User: The target is the molybdopterin synthase sulfur carrier subunit from a Rhodospirillaceae bacterium.

Target sequence: MIKPKVRVVLANSLSRQYTGGKTDFEIEATRVRDILKALQGMFPGIREHLEEETAVSIDGMIYDDAYLQEVTASAEVFFIPKLDAG

Starting minibinder: PSKKEIYAAQTRETAKRLRKVVEKKGGKFAKDILKIVNAILNAGEFPEKITNDLINALEELLAEIRKAGSKDKEIKLLIVLIILALMKHNVAH

In silico complex, binder last:
């Protein structure tokens, strides 16, 4: 098993804007960048918003820049609002 | 305890901390923050409708705080942590 399926959960505002209300996804990924690529393929425009306006929670840790962060099959990945826009 | 119970406790604990911070600091958004905090602390349970209503209200409040140019990172962090705990509660088994 090289690419586990990870559970991805989006904030409600993201789901309303991009996915038609769907918040939960199962995505094959080994890093957060794989998740971003998959979501962009399904929902054009979402990647730029995720990169600019969200932080990522993995296993209780919050990352402002999680692009290269690794994920495992047991991890749940939450895209949540950023504290500061920049 | 179940994962749902853990995340409910996290939600309440973080809401209590946010209440203390807001009561000490005050500010433009204090009333709005305390209204949501009190709704969390008075809730007996967190069914999905309640958690979604709270998440929506907190996301809207956070957006208004950011739009106003607030530099209070502690208040914003505590709001984000409550949103995260509620999101985790929604997806826990």
């Amino acid at each position: 098993m090289i690419k586990p399926k990870v559970r991805v959960v989006l904030a409600n505002s993201l789901s309303r804007q991009y996915t038609g209300g769907k918040t939960d996804f199962e995505i094959e990924a080994t890093r957060v960048r794989d998740i971003l690529k998959a979501l962009q393929g399904m929902f054009p425009g979402i990647r730029e918003h995720l990169e600019e306006e969200t932080a990522v929670s993995i296993d209780g840790m919050i990352y402002d820049d999680a692009y290269l962060q690794e994920v495992t099959a047991s991890a749940e990945v939450f895209f949540i609002p950023k504290l500061d826009a920049g | 305890p179940s994962k749902k119970e853990i995340y409910a406790a996290q939600t309440r604990e973080t809401a209590k901390r946010l209440r203390k911070v807001v009561e000490k600091k005050g500010g433009k958004f204090a009333k709005d923050i305390l209204k949501i905090v009190n709704a969390i602390l008075n809730a007996g349970e967190f069914p999905e409708k309640i958690t979604n209503d709270l998440i929506n209200a907190l996301e809207e409040l956070l957006a208004e705080i950011r739009k106003a140019g607030s530099k209070d990172k502690e208040i914003k962090l505590l709001i984000v942590l409550i949103i995260l705990a509620l999101m985790k509660h929604n997806v826990a088994h």

Advisor: All structures and binding effects discussed here are computed predictions, not measurements.

User: Binder Leu62, in helix 3, rests against target Pro81. If we mutate Leu62 to Tyr, does the binder hold on any differently?

Advisor: Yes, it is predicted to hold on better. Tyrosine keeps the contact and adds a hydrogen bond to the backbone of target Lys82. Aromatic rings sit well against proline, which may explain the gain. This variant becomes the current lead.

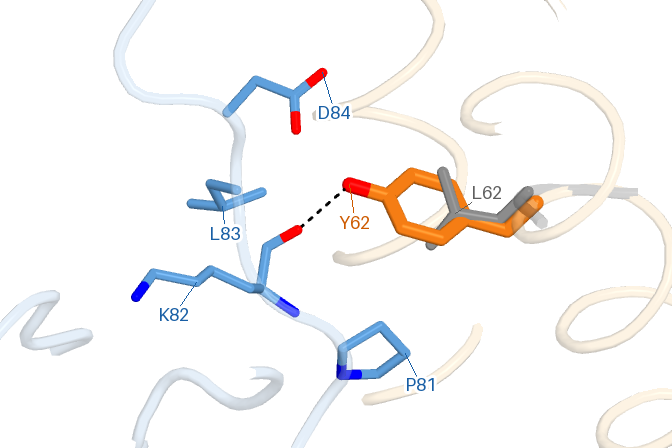
Leu62 to Tyr, with the old side chain gray, the new one orange, and target Pro81 through Asp84 blue. Here and below, any dashes link polar atoms that lie close in one sampled model; the text goes by what most predictions agree on, which may be fewer bonds.

User: Binder Asn90 in helix 4 and His93 in a loop have no lasting target contacts. With Asn90 to Lys and His93 to Asn, is binding tightened or loosened?

Advisor: Tightened, by the look of the prediction. Lys90 hydrogen bonds to target Asn12, while Asn93 finds no partner. Lysine's longer reach plausibly helps, though neither mutation is tested alone. Both join Tyr62 in the current lead.

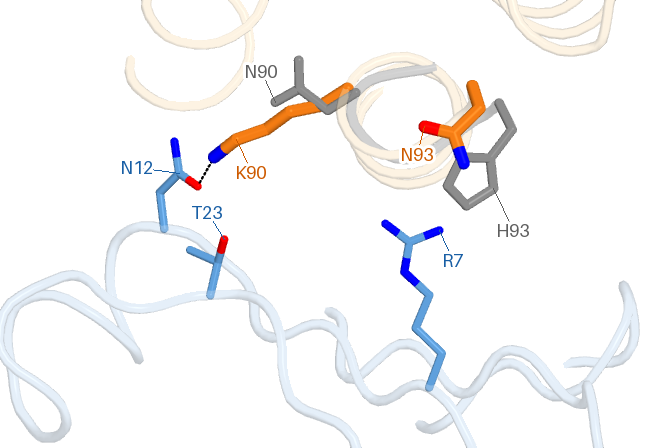
Asn90 to Lys and His93 to Asn, with target Arg7, Asn12 and Thr23.

User: In binder helix 4, Leu81 grazes target Ile62, and Leu84 nestles among target Ser57, Ile62, Phe78 and Ile80. How would you categorise Leu81 to Ile with Leu84 to Asn?

Advisor: Affinity-reducing, as modelled. Ile81 has no stable contact. Asn84 hydrogen bonds to target Ser57 and still meets Ile80, but leaves Ile62 and Phe78. The polar bond probably cannot repay the lost hydrophobic packing.

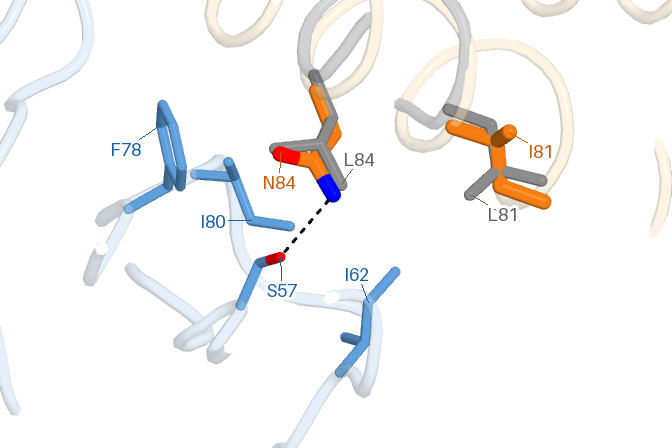
Leu81 to Ile and Leu84 to Asn, with target Ser57, Ile62, Phe78 and Ile80.

User: In helix 3, binder Asn52 hydrogen bonds to target Asn12, and binder Asn56 to target Asn12 and Arg16. Which way does binding move with Asn52 to Ser and Asn56 to Tyr?

Advisor: Sharply downward, in the prediction. Ser52 bonds to target Asn12 through its own backbone, and Tyr56 merely leans on target Arg16. Binder Glu59 also loses a bond to target Ser13. Together the mutations seem to unravel a polar network.

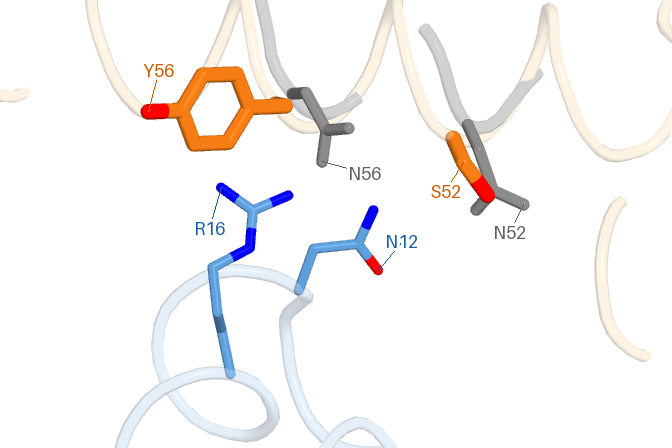
Asn52 to Ser and Asn56 to Tyr, with target Asn12 and Arg16.

User: Binder Ser70 lies in a loop without a regular target partner. Is the Ser70 to Thr variant a stronger binder?

Advisor: No, it is expected to bind about as well. Threonine only brushes target Asp84, probably too lightly to matter, and the current lead keeps serine.

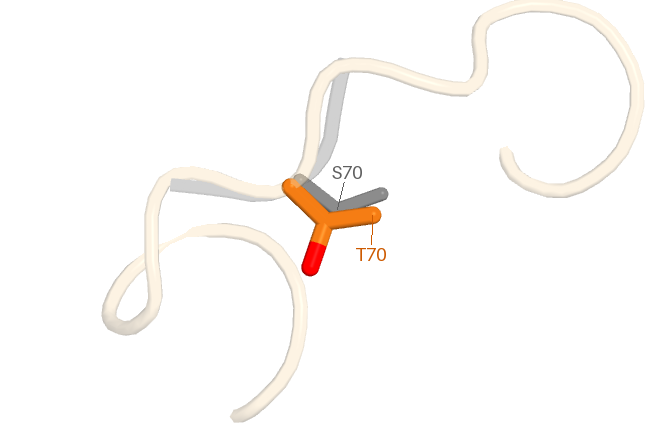
Ser70 to Thr, with no target residue near enough to draw.

User: In helix 4, binder Val80 touches target Ile80 and Leu83, while binder Leu81 skims target Ile62. Is binding increased, decreased or unchanged by Val80 to Tyr with Leu81 to Phe?

Advisor: Decreased, as computed. Tyr80 keeps valine's partners, adds target Ala55 and Ile62, and hydrogen bonds to the Ala55 backbone. Phe81 lies against target Ile62. However, binder Ile83 and Met87 lose target Pro81 and Leu10 respectively, so the bulky rings may gain contacts at their neighbours' expense.

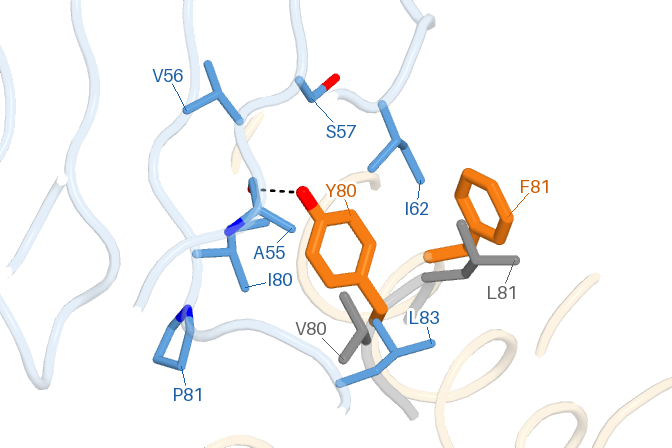
Val80 to Tyr and Leu81 to Phe, with target Ala55, Ile62, Ile80 and Leu83.

User: Binder Lys73, in helix 4, sits against target Gly86. Does Lys73 to His change the binder's hold?

Advisor: Not really; the predicted hold is much as before. Histidine meets the same glycine, suggesting that this contact does not need lysine.

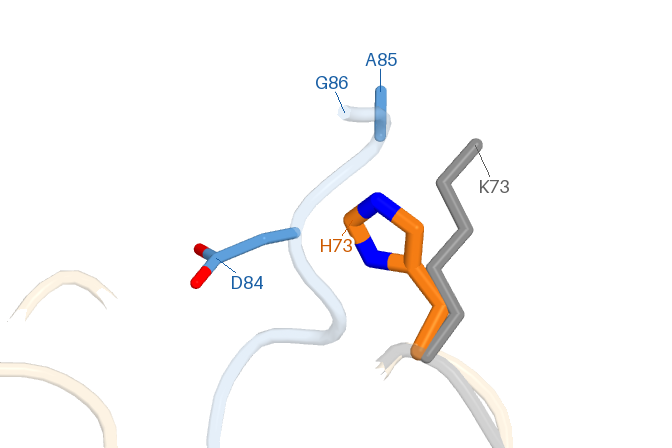
Lys73 to His, with target Asp84, Ala85 and Gly86.

User: If that lysine beside target Gly86 changes another way, Lys73 to Val, is binding tightened or loosened?

Advisor: Seemingly neither, in the model. Valine touches target Ala85 instead. The very end of the target chain appears undemanding, and the current lead retains Lys73.

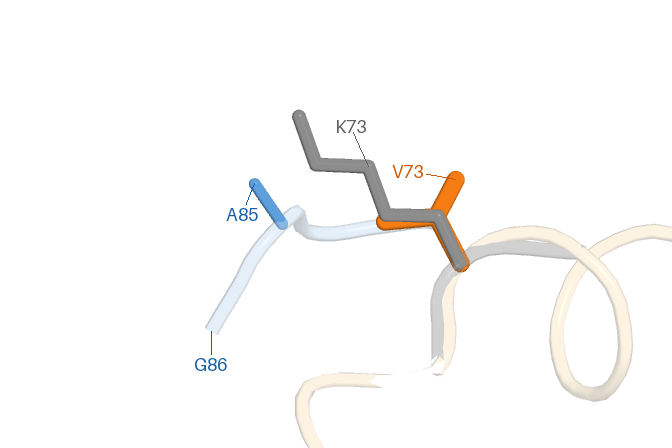
Lys73 to Val, with target Ala85 and Gly86.

User: Binder Glu59, in helix 3, contacts target Ala11 and Asn12 and hydrogen bonds to the Asn12 and Ser13 backbone and the Ser13 side chain. Binder Tyr62 engages target Pro81 and Lys82. How would you categorise Glu59 to Phe with Tyr62 to Glu?

Advisor: Strongly affinity-reducing, by prediction. Both new residues touch target Pro81, and Phe59 also meets target Ala11, but the hydrogen bonds from both positions vanish. Binder Asn56 also releases target Arg16. Phenylalanine cannot replace a carboxylate's bonds, and losing the ring at 62 may add to the cost.

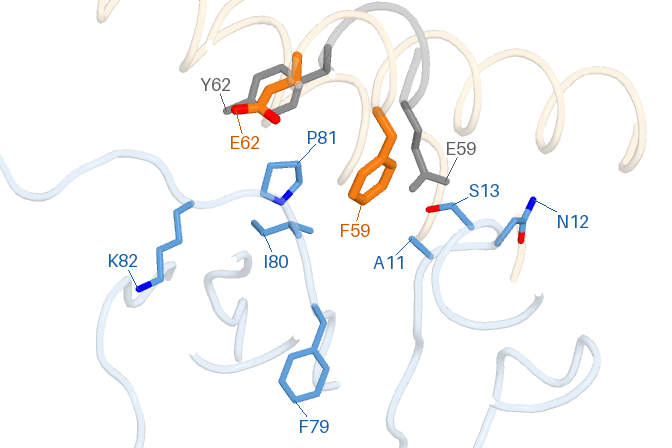
Glu59 to Phe and Tyr62 to Glu, with target Ala11, Asn12, Ser13, Pro81 and Lys82.

User: Binder Lys88, in helix 4, lies against target Phe78. In which direction, if any, does Lys88 to Leu move binding?

Advisor: Downward: predicted binding deteriorates. Leucine still meets Phe78, while binder Met87 loses target Leu10. A branched side chain may fit less comfortably than flexible lysine, or the charge may matter.

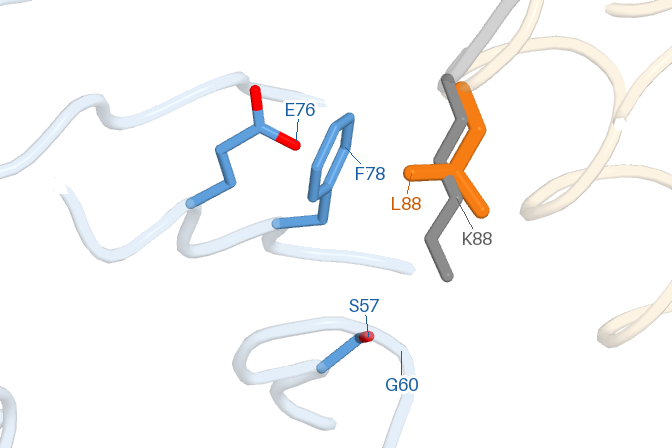
Lys88 to Leu, with target Ser57, Gly60, Glu76 and Phe78.

User: Binder loop residue Lys71 only just reaches target Gly86. Does Lys71 to Tyr make a stronger binder?

Advisor: No, modelled binding is about equal. Tyrosine makes no persistent target contact, so this position probably contributes little.

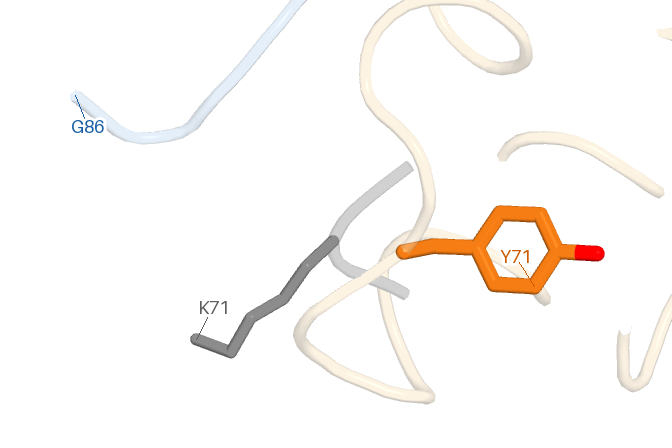
Lys71 to Tyr, with target Gly86.

User: Binder Val80 contacts target Ile80 and Leu83. Further along helix 4, Val91 touches target Arg7, Val9 and Phe78, its backbone hydrogen bonding to Arg7. How would you classify the effect of Val80 to Ile with Val91 to Ile?

Advisor: Predicted binding is essentially unchanged. The isoleucines preserve those interactions, although binder Ile83 slips off target Pro81. There seems to be room for slightly larger side chains, but no reward. The current lead keeps both valines.

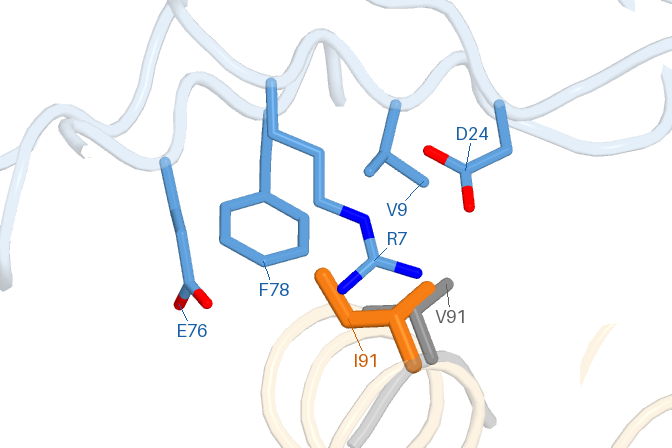
Val91 to Ile, with target Arg7, Val9 and Phe78.

User: Binder Tyr7, in helix 1, lightly touches target Glu76, and binder Lys88 rests on target Phe78. With Tyr7 to Lys and Lys88 to Phe, does the binder hold on differently?

Advisor: Yes, it is predicted to lose much of its hold. Lys7 has no settled partner, and Phe88 stays against target Phe78. The contacts don't explain so large a drop. It echoes the earlier replacement of Lys88, but either mutation could contribute.

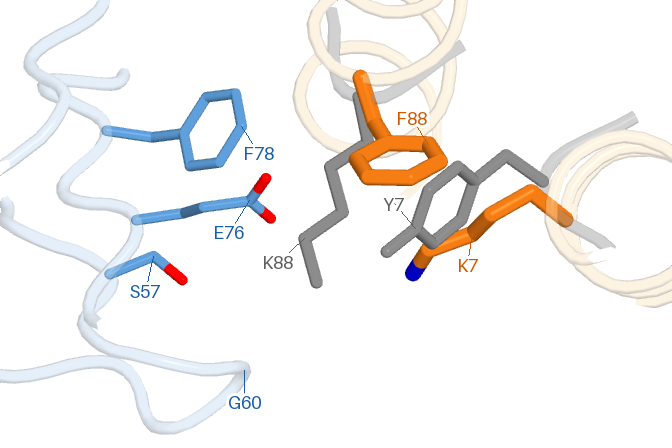
Tyr7 to Lys and Lys88 to Phe, with target Glu76 and Phe78.

User: Binder Asn56 hydrogen bonds to target Asn12 and Arg16, and binder Glu59 to target Asn12 and Ser13. Do Asn56 to His and Glu59 to Leu together tighten or loosen binding?

Advisor: They loosen it greatly, going by the model. His56 disengages, and Leu59 offers only packing against target Ala11 and Pro81. Binder Asn52 and Ile55 also lose target Asn12, suggesting that the contacts around it depend on one another.

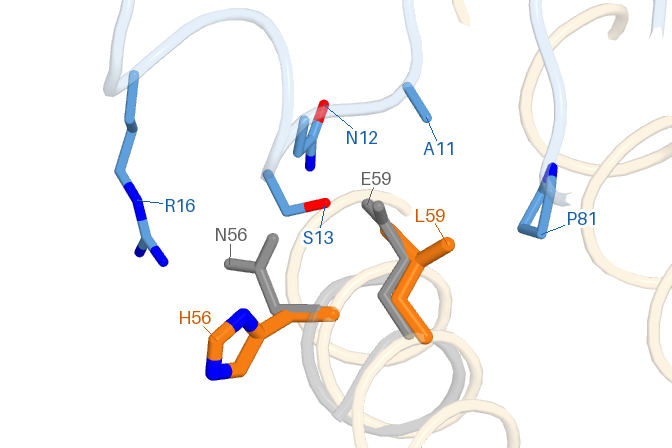
Asn56 to His and Glu59 to Leu, with target Ala11, Asn12, Ser13, Arg16 and Pro81.

User: In helix 4, binder Leu77 meets target Leu83, and binder Ile83 meets target Pro81. Is Leu77 to Tyr with Ile83 to Phe affinity-enhancing, reducing or neutral?

Advisor: Markedly affinity-reducing, as computed. Tyr77 keeps its partner, and Phe83 spreads over target Ala11, Ile80 and Pro81. Meanwhile, binder Glu59 loses its packing with target Ala11 and Asn12 and its bond to the Asn12 backbone. The added bulk may be crowding the glutamate out.

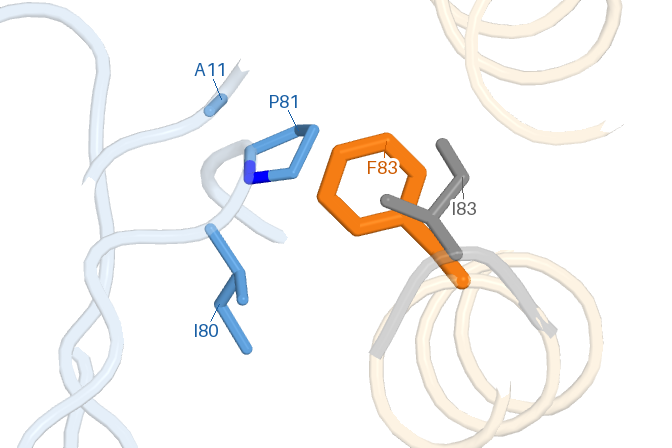
Ile83 to Phe, with target Ala11, Ile80 and Pro81.

User: Binder Glu59 engages target Ala11, Asn12 and Ser13. Which way does binding go with Glu59 to Lys alone?

Advisor: Steeply downward, in the prediction. The binder docks differently, with Lys59 against target Met61. Lysine cannot accept hydrogen bonds from backbone amides as glutamate can, so the mutation probably removes an anchor for the original arrangement.

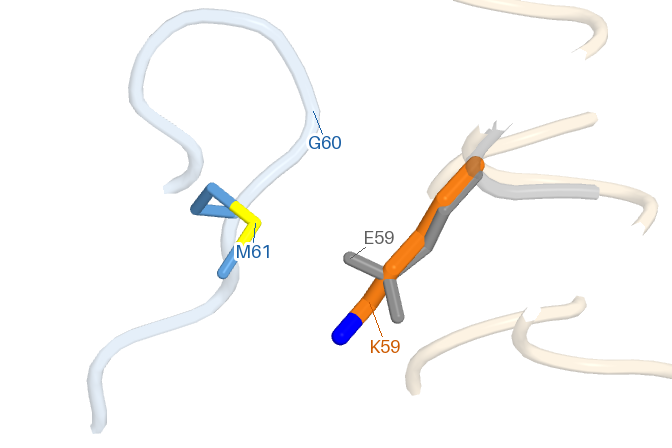
Glu59 to Lys, with the old binder overlaid on the new pose, beside target Gly60 and Met61.

User: Binder Tyr62 rests on target Pro81 and bonds to the Lys82 backbone, while binder Ile79, in helix 4, has no consistent contact. Is the variant with Tyr62 to Phe and Ile79 to Leu stronger?

Advisor: No, it is predicted to bind about as well. Phe62 lies along target Pro81, Lys82 and Leu83, and binder Leu79 stays uninvolved. The ring may matter more than the hydroxyl, although binder Arg66 now bonds to the target's Lys82 backbone and could be compensating.

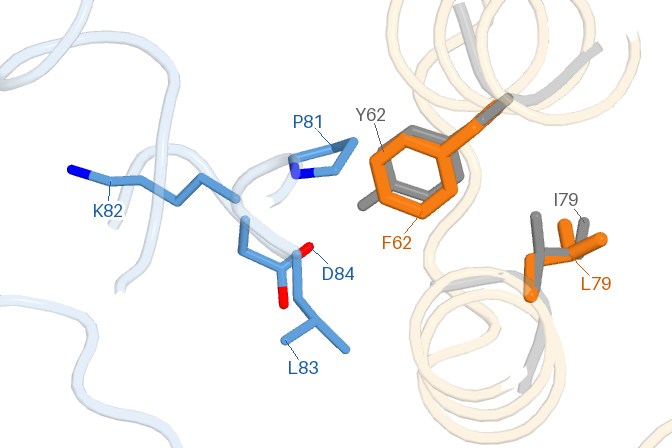
Tyr62 to Phe and Ile79 to Leu, with target Pro81 through Asp84.

User: Binder Asn38, in helix 2, makes no sustained target contact. Does Asn38 to Glu leave binding increased, decreased or unchanged?

Advisor: About unchanged, as modelled. Glutamate finds no partner either, presumably being too far from the interface.

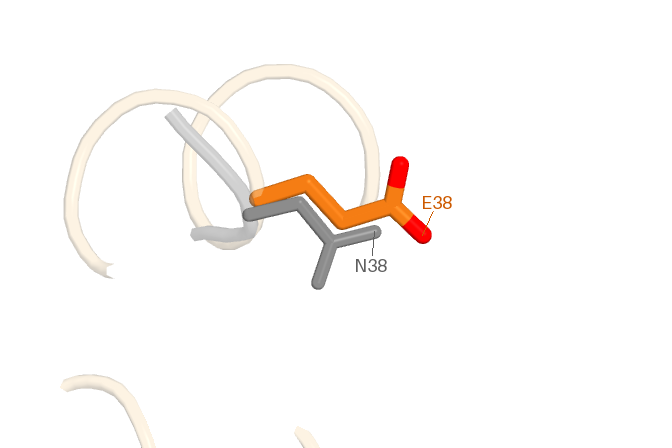
Asn38 to Glu, with no target residue close enough to show.

User: Binder Leu84 sits among target Ser57, Ile62, Phe78 and Ile80. Does Leu84 to Arg alter the hold?

Advisor: Yes, the predicted hold weakens. Arginine hydrogen bonds to target Ser57 and the Gly60 backbone and keeps Ile62 and Ile80, but gives up Phe78. As with asparagine, polar bonds seem a poor trade for leucine's hydrophobic fit.

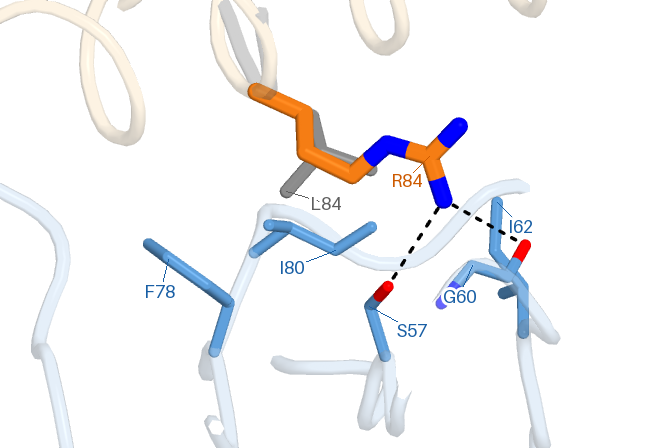
Leu84 to Arg, with target Ser57, Gly60, Ile62, Phe78 and Ile80.

User: Which design is best overall?

Advisor: The current lead, carrying Leu62 to Tyr, Asn90 to Lys and His93 to Asn. It is predicted to bind far better than the starting design, with a confidently modelled interface.

Its sequence: PSKKEIYAAQTRETAKRLRKVVEKKGGKFAKDILKIVNAILNAGEFPEKITNDLINALEELYAEIRKAGSKDKEIKLLIVLIILALMKHKVAN

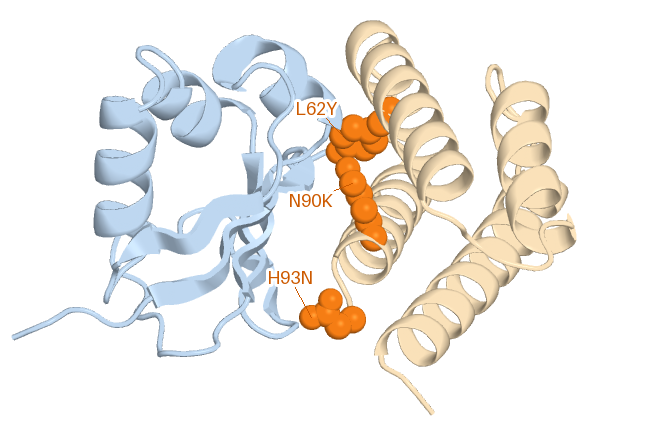
The whole final complex, with the target pale blue, the binder pale orange and the mutated side chains as orange spheres.

User: What does this target want from a binder?

Advisor: The predictions favor a polar anchor beside a closely fitted hydrophobic strip. On binder helix 3, they favor Glu59 bonding to target Asn12 and Ser13, supported by Asn52 and Asn56, and an aromatic ring at 62 against target Pro81. Binder Lys90 reaches target Asn12 from helix 4, while binder Arg66 and Lys76 form salt bridges with the target's acidic residues, though no variant tests those bridges directly.

Along helix 4, the favored strip is nonaromatic and hydrophobic: Leu77, Val80, Ile83, Leu84, Met87 and Val91 cover the target surface around Val9, Phe78, Ile80 and Leu83. Isoleucine is tolerated at binder positions 80 and 91.

The predictions argue against replacing binder Glu59 or Lys88, making position 84 polar, or crowding the strip with aromatic rings. The mutations tried at binder positions 38, 70, 71 and 73 make little difference, and extra contacts seem not to help when they displace the central ones.